Client: My target is a putative Se/S carrier protein-like domain-containing protein from Eubacteriales: MKKYVLSFNSTHHAILAEGVFKSEAIEYKMIPTPRHVSLSCGLSIVFSKDDLDKVNKLIEEKKIEGEVFDY

My starting antibody Fv is: VH: QVQLVQSGAEVKKPGSSVKVSCKASGGTSTNSATHWVRQAPGQGLEWMGEIVPSYDYADYNQRFKGRVTITADESTSTAYMELSSLRSEDTAVYYCARLLFIDGKLVIDIWGQGTLVTVSS VL: DIVMTQTPLSLSVTPGQPASISCRSSQSLVRRDGNSNLHWYLQKPGQSPQLLIYEASNRASGVPDRFSGSGSGTDFTLKISRVEAEDVGVYYCMQFYQEPHTFGQGTKLEIK

Predicted structure:
């Protein structure tokens, strides 16, 4: 199953994003940031391709401050 | 209302280690980061690192690479910062600080009273 | 690392007069929502830092309205419209935009 990772520049953005994932009922897991991701926070969120459009919409609506990468 | 109470002042010899504690009390906050910031005498503030216990995650300013370890004990609501291989330039007041949720943002707003660590040369 | 530069490093103000402190970051602190992850702290003598302004322009709870913050991107200003004796201390800007988080050098405010 294809998965994506949402990564951040700071821990507080990761904490806020997890809260949004919970409120939107998106299945996720907190993971160490993959080595190829250039953002500075070492905490990231992995989620399924099935939720990619929803996550991208949340970013576009400025409810999440982060960047999506391939897992 | 959350308060952060730190362990007392310490005098250490060069080459030794110090472990400063930071206990949260007076209320229950969400699982948020505990940050560590230090201030050498007469100087500015320097961010050392952080821990988020709910994610089993700690991160450090590379300036302290290999010398700082930040841990937490959730059962006692206490975070710890350990600095090893102490030098005289590590003489400073060490602060713990935590996030407060304000207007949909997380902001460092709650600070401990500070712990003076003196490294005698 | 994001370098935060404050000017002046020291100022001496007659009570009742205004004061202004500048903070410049080496890169933009603006998030997608248009807000800047820039905070101002006051450290009064012998005390821990206390939050004055968050997100460049919002006063923290309990902070008098004579304190105001402005700016966006890389240039930020803290203003005190009428300095009082209780405002003595060292003022710091801090970026909370990316790790490692960094502070300006501090601006010491004294009463003339």
């Amino acid at each position: 199953m294809k998965k994506y990772v949402l990564s951040f520049n700071s821990t507080h953005h990761a904490i806020l994003a997890e809260g949004v994932f919970k409120s939107e009922a998106i299945e996720y897991k907190m993971i160490p940031t993959p080595r190829h991701v250039s953002l500075s926070c070492g905490l990231s969120i992995v989620f399924s391709k099935d939720d990619l459009d929803k996550v991208n919409k949340l970013i576009e609506e400025k409810k999440i401050e982060g960047e999506v990468f391939d897992y | 209302q959350v308060q952060l109470v730190q362990s007392g002042a310490e005098v250490k010899k060069p080459g030794s280690s110090v472990k400063v504690s930071c206990k949260a009390s007076g209320g229950t906050s969400t699982n948020s980061a505990t940050h560590w910031v230090r201030q050498a005498p007469g100087q500015g503030l320097e961010w050392m690192g952080e821990i988020v216990p709910s994610y089993d995650y700690a991160d450090y300013n590379q300036r302290f690479k290999g010398r700082v370890t930040i841990t937490a004990d959730e059962s006692t609501s206490t975070a710890y910062m350990e600095l090893s291989s102490l030098r005289s330039e590590d003489t400073a007041v060490y602060y713990c600080a935590r996030l407060l949720f304000i207007d949909g943002k997380l902001v460092i707003d709650i600070w401990g009273q500070g712990t003076l660590v003196t490294v005698s040369s | 690392d994001i370098v935060m530069t404050q000017t002046p490093l020291s100022l001496s103000v007659t009570p009742g007069q205004p004061a202004s402190i500048s903070c410049r970051s080496s890169q933009s602190l603006v998030r997608r929502d248009g807000n800047s992850n820039l905070h101002w702290y006051l450290q009064k003598p012998g005390q821990s830092p206390q939050l004055l302004i968050y997100e460049a322009s919002n006063r923290a709870s309990g902070v008098p309205d004579r304190f105001s913050g402005s700016g966006s991107g890389t240039d930020f200003t803290l203003k005190i419209s009428r300095v009082e004796a209780e405002d003595v201390g060292v003022y710091y800007c801090m970026q909370f935009y990316q790790e490692p988080h960094t502070f300006g050098q501090g601006t010491k405010l004294e009463i003339k």

Consultant: The site centres on the target's helical residues T11, H12, H13, I15 and L16, with loops around N9, G42 and E65. Numbering is sequential along each chain; antibody residues are marked VH or VL, and unmarked ones are the target's. Every structure and outcome here is computed, and nothing is measured.

Client: If VL E99N were built, would it beat the starting design?

Consultant: Most likely, yes, by the prediction. Asparagine gives up glutamate's packing against S10 but keeps the hydrogen bonds to N9, T11 and S40, while VH Y57 gains contact with T11. A shorter, neutral side chain seems to suit this polar spot. This becomes the parent for the next round.

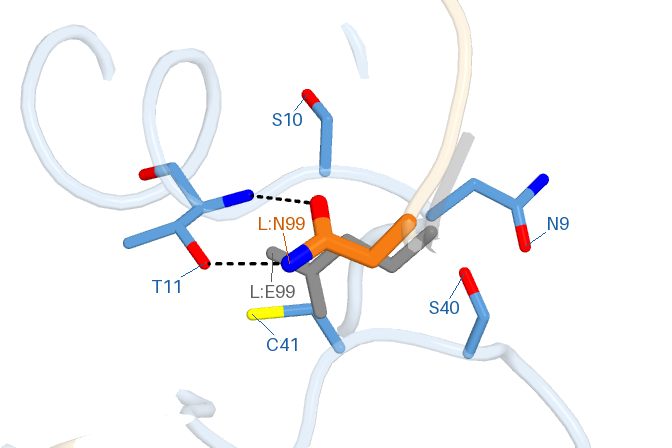
VL E99N beside target N9, S10, T11 and S40, with the old side chain gray, the new one orange and the target blue. Here and below, any dashes link polar atoms that lie close in one sampled model; the text counts only contacts that most of the models share.

Client: Would VH L106R mature affinity?

Consultant: No, predicted affinity erodes sharply. Leucine rests against H12, I15 and L16, a largely hydrophobic patch that probably tolerates charge poorly. The variant cannot be placed reliably, so its contacts are unknown.

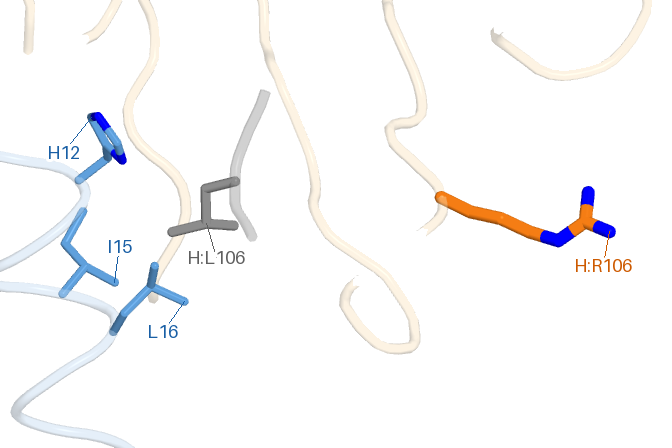
VH L106R laid onto the parent's pose, with target H12, I15 and L16.

Client: Does VL N37Y give the target a stronger partner?

Consultant: No, a weaker one is predicted. Asparagine only grazes H12 and H13, whereas tyrosine presses against them and hydrogen-bonds to H13. However, VL N99 loses its bonds to T11 and S40, suggesting that the added bulk disturbs the fit elsewhere.

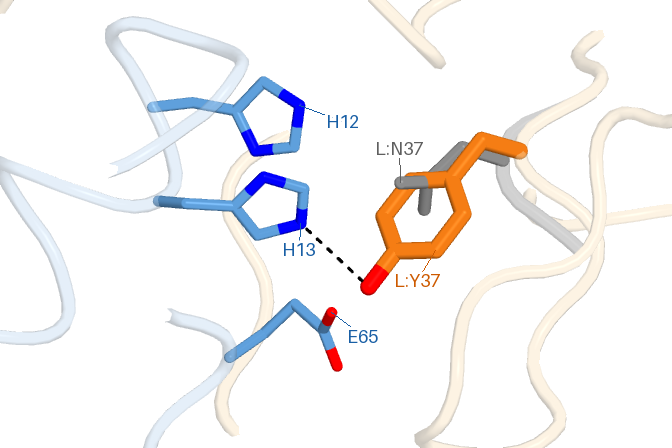
VL N37Y with target H12, H13 and E65.

Client: Would VL F96H be preferred over the parent?

Consultant: No, the parent is predicted to bind far better. Phenylalanine lies against H12 and bonds to it through the backbone. Histidine trades that for a backbone bond to S10, so a smaller, polar ring apparently cannot hold H12.

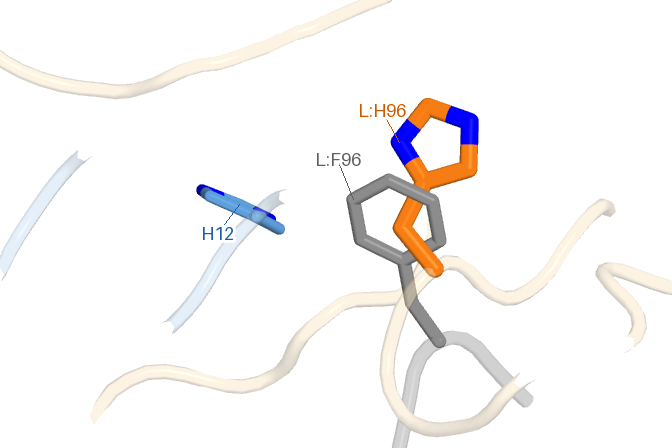
VL F96H with target H12.

Client: Is VL R32A/F96I a help, a hindrance or neither?

Consultant: A large predicted hindrance. Alanine keeps E65 but exchanges I59 for K62. Isoleucine still touches H12 without the backbone bond, and VH V52 loses I15. Either substitution could be responsible.

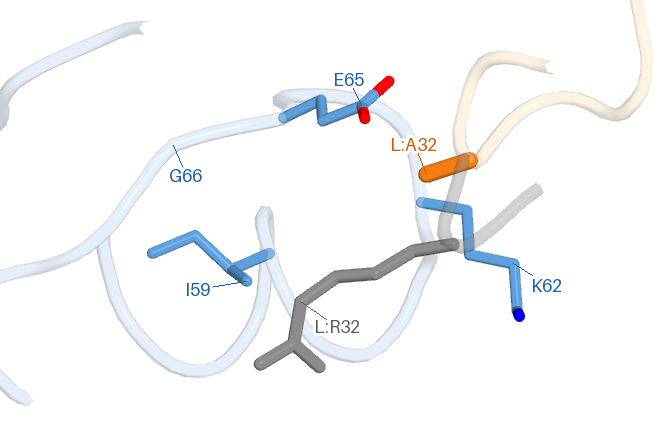
VL R32A with target I59, K62, E65 and G66.

Client: How does VH L106H/VL N37T affect the favourability of binding?

Consultant: The computed favourability drops steeply. Histidine makes no lasting contact where leucine covers H12, I15 and L16, and threonine only brushes H13. Losing the leucine plausibly matters, although this round cannot separate the substitutions.

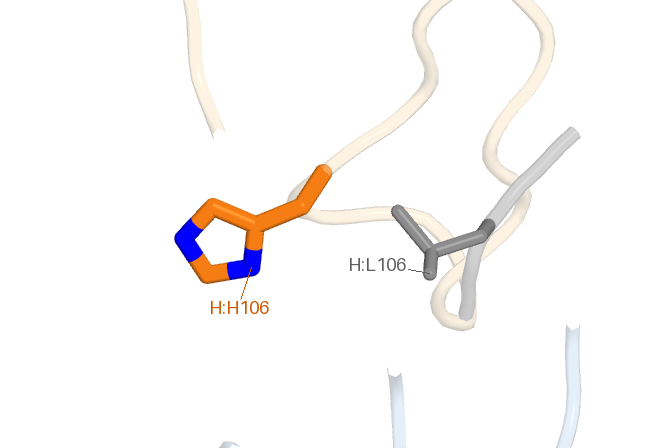
VH L106H, with the parent laid onto the new pose.

Client: Assuming VL R31S were built, would it beat the parent?

Consultant: It is expected to, yes. Serine keeps contact with E65 but gives up arginine's salt bridge, while VL R32 regains a bond to the G66 backbone, lost in the first round. Perhaps the loop settles better without that arginine. This is the new parent.

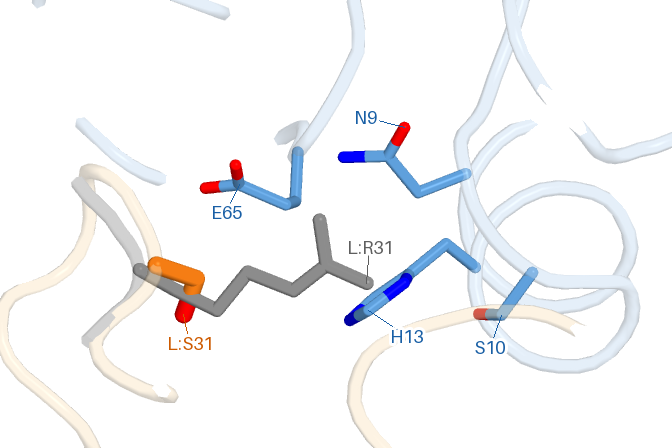
VL R31S with target N9, S10, H13 and E65.

Client: Would VH L106W count as affinity-maturing?

Consultant: No, it erodes modelled affinity. Tryptophan retains I15 and L16 but loses H12. Hydrophobicity alone seems insufficient here, and shape probably matters too.

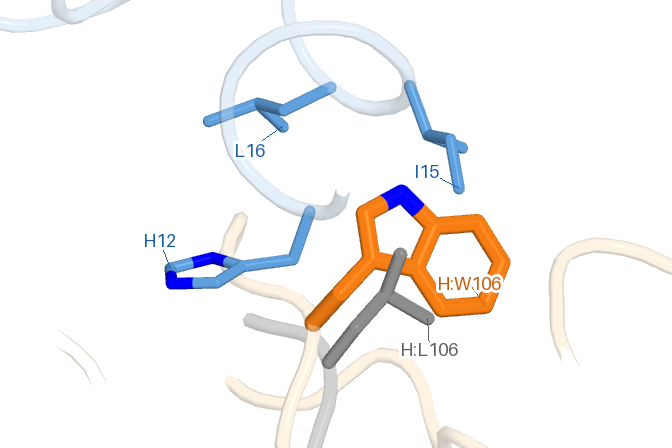
VH L106W with target H12, I15 and L16.

Client: Does VL R32T/Q98N make a stronger partner?

Consultant: No, it is computed to be weaker. Threonine hydrogen-bonds to E65 but lacks arginine's packing there and its bond to G66. Asparagine hardly reaches N9, which glutamine rests against. Shortening either side chain may be the cost.

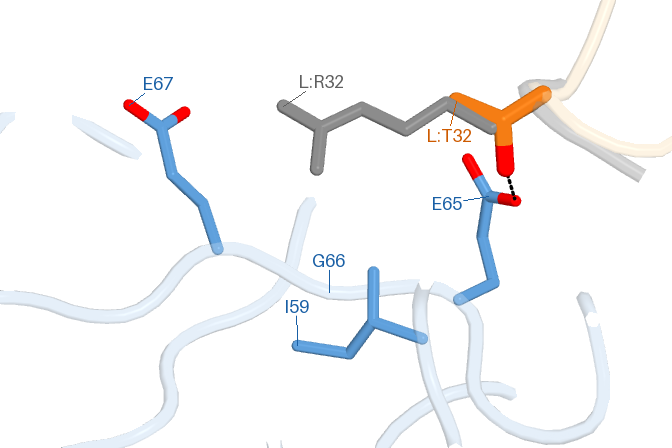
VL R32T with target I59, E65, G66 and E67.

Client: Would VH G104L be preferred for engaging the target?

Consultant: No; neither it nor the parent is predicted to bind better. Leucine, like glycine, only skims L16, so the extra bulk seems to find nothing to cover. The parent stays.

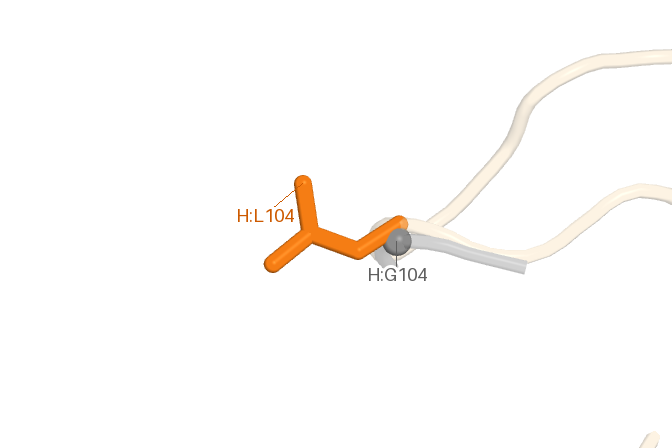
Close-up of VH G104L.

Client: What is your verdict on VH F101Y?

Consultant: Neither help nor hindrance, as modelled. Either ring sits against L16, and the hydroxyl adds no evident bond. It is not carried forward.

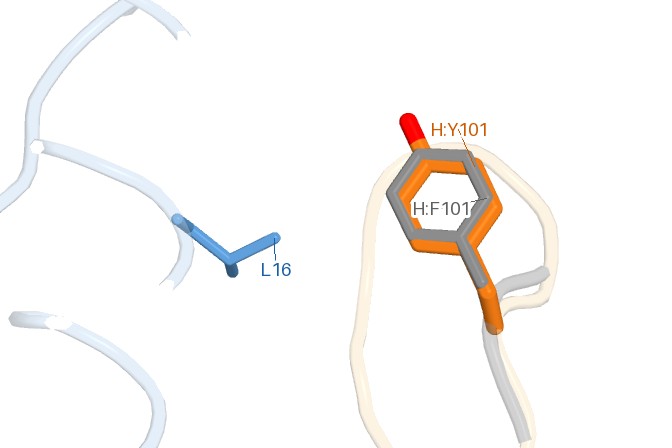
VH F101Y with target L16.

Client: What does VL N99K do to the favourability of binding?

Consultant: It is predicted to go down. Lysine keeps bonds to T11 and S40 and leans on S40 and C41, but the backbone pairing with N9 disappears. Together with glutamate, this suggests that long, charged side chains fit less well here.

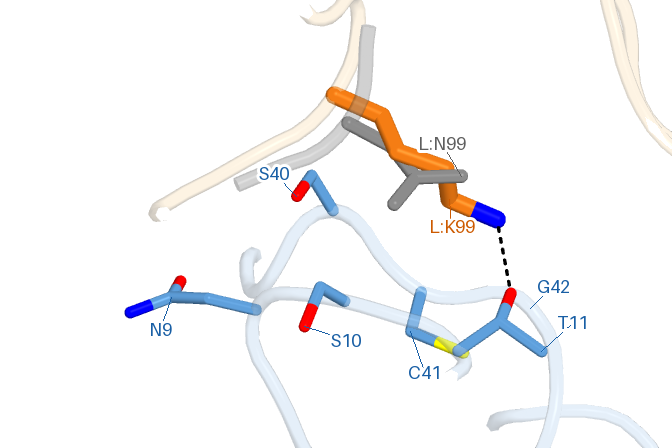
VL N99K with target N9, T11, S40 and C41.

Client: If VL R32S/F96Y were built, would it outdo the parent?

Consultant: Probably not; it is expected to fall far short. Serine bonds to K62 and E65 but loses the E65 packing and the G66 bond. Tyrosine keeps phenylalanine's contacts with H12. These contacts do not explain so large a drop, and neither substitution is isolated.

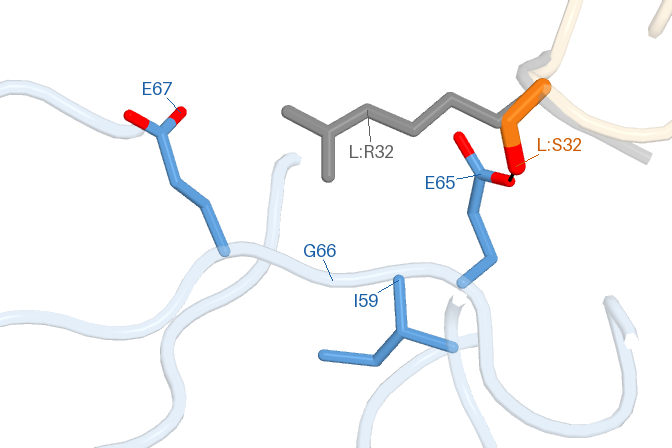
VL R32S with target I59, E65, G66 and E67.

Client: Does VL D33N/H101D mature affinity?

Consultant: No, predicted affinity stays about flat. Asparagine removes a negative charge near E65 and bonds to K62 and E65, while the new aspartate loses histidine's faint contact with S10 and H12. VL R32 lets go of E65, and VL Q98 of N9, so gains and losses may cancel. The parent is unchanged.

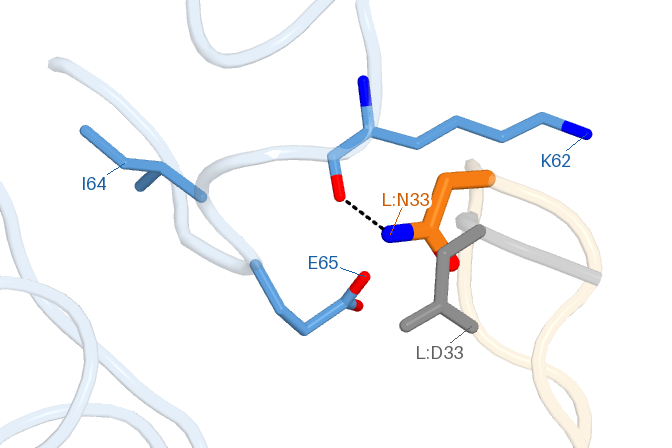
VL D33N with target K62, I64 and E65.

Client: Does VH Y55F/VL S31L give the target a stronger partner?

Consultant: Yes, a stronger one is predicted. Phenylalanine loses tyrosine's hydrogen bond to E18, but still lies against E18, M30 and L43 and now reaches I15. Leucine keeps E65 and adds H13, and VL N37 gains a bond to H12. Broader nonpolar packing may explain it, though neither substitution can be credited alone. Both are carried forward.

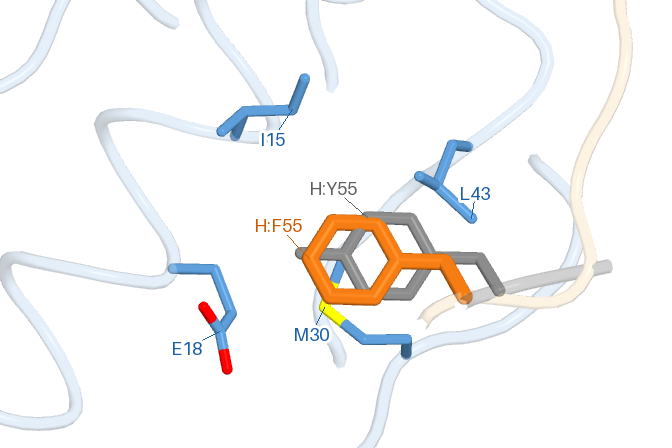
VH Y55F with target I15, E18, M30 and L43.

Client: Would VH N31W/Y57L be preferred over that parent?

Consultant: No, the parent's modelled binding is far better. Tryptophan finds no stable contact where asparagine grazes I15. Leucine keeps L43 but loses tyrosine's contacts with T11 and G42, including the bond to the G42 backbone. That loss is a plausible cause, though tryptophan may contribute.

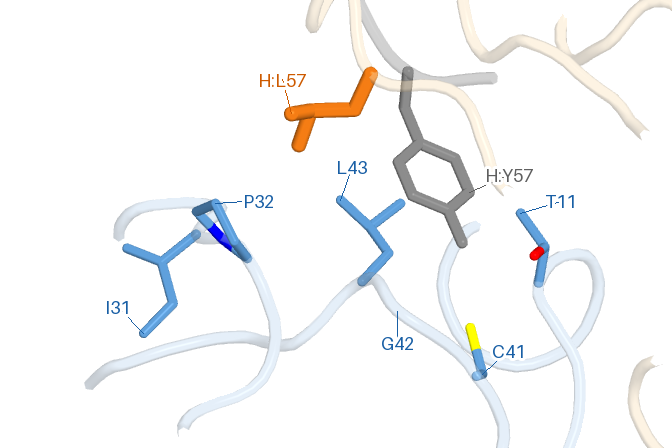
VH Y57L with target T11, C41, G42 and L43.

Client: Which design is best overall?

Consultant: The one carrying VH Y55F and VL R31L/E99N. It has a confidently modelled interface and is predicted to bind far better than the start. Its sequence is: VH: QVQLVQSGAEVKKPGSSVKVSCKASGGTSTNSATHWVRQAPGQGLEWMGEIVPSFDYADYNQRFKGRVTITADESTSTAYMELSSLRSEDTAVYYCARLLFIDGKLVIDIWGQGTLVTVSS VL: DIVMTQTPLSLSVTPGQPASISCRSSQSLVLRDGNSNLHWYLQKPGQSPQLLIYEASNRASGVPDRFSGSGSGTDFTLKISRVEAEDVGVYYCMQFYQNPHTFGQGTKLEIK

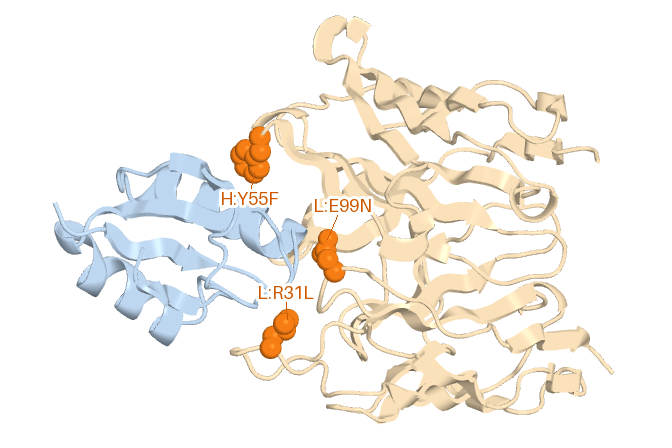
The final complex, with the target pale blue, the binder pale orange and side chains that differ from the start as orange spheres.

Client: What does this target want from a binder?

Consultant: The predictions favour well-fitted hydrophobic cover over H12, I15 and L16: leucine at VH 106, phenylalanine at VL 96, and phenylalanine or tyrosine at VH 101. Around L43 they favour aromatic rings at VH 55 and 57, and near E65, leucine at VL 31 beside arginine at VL 32, though that evidence comes from paired substitutions. The polar stretch from N9 to T11 prefers a short, neutral hydrogen-bonding side chain, asparagine, at VL 99.

They argue against long, charged side chains at VH 106 or VL 99, arginine at VL 31, histidine at VL 96, and oversized rings at VL 37 or VH 106.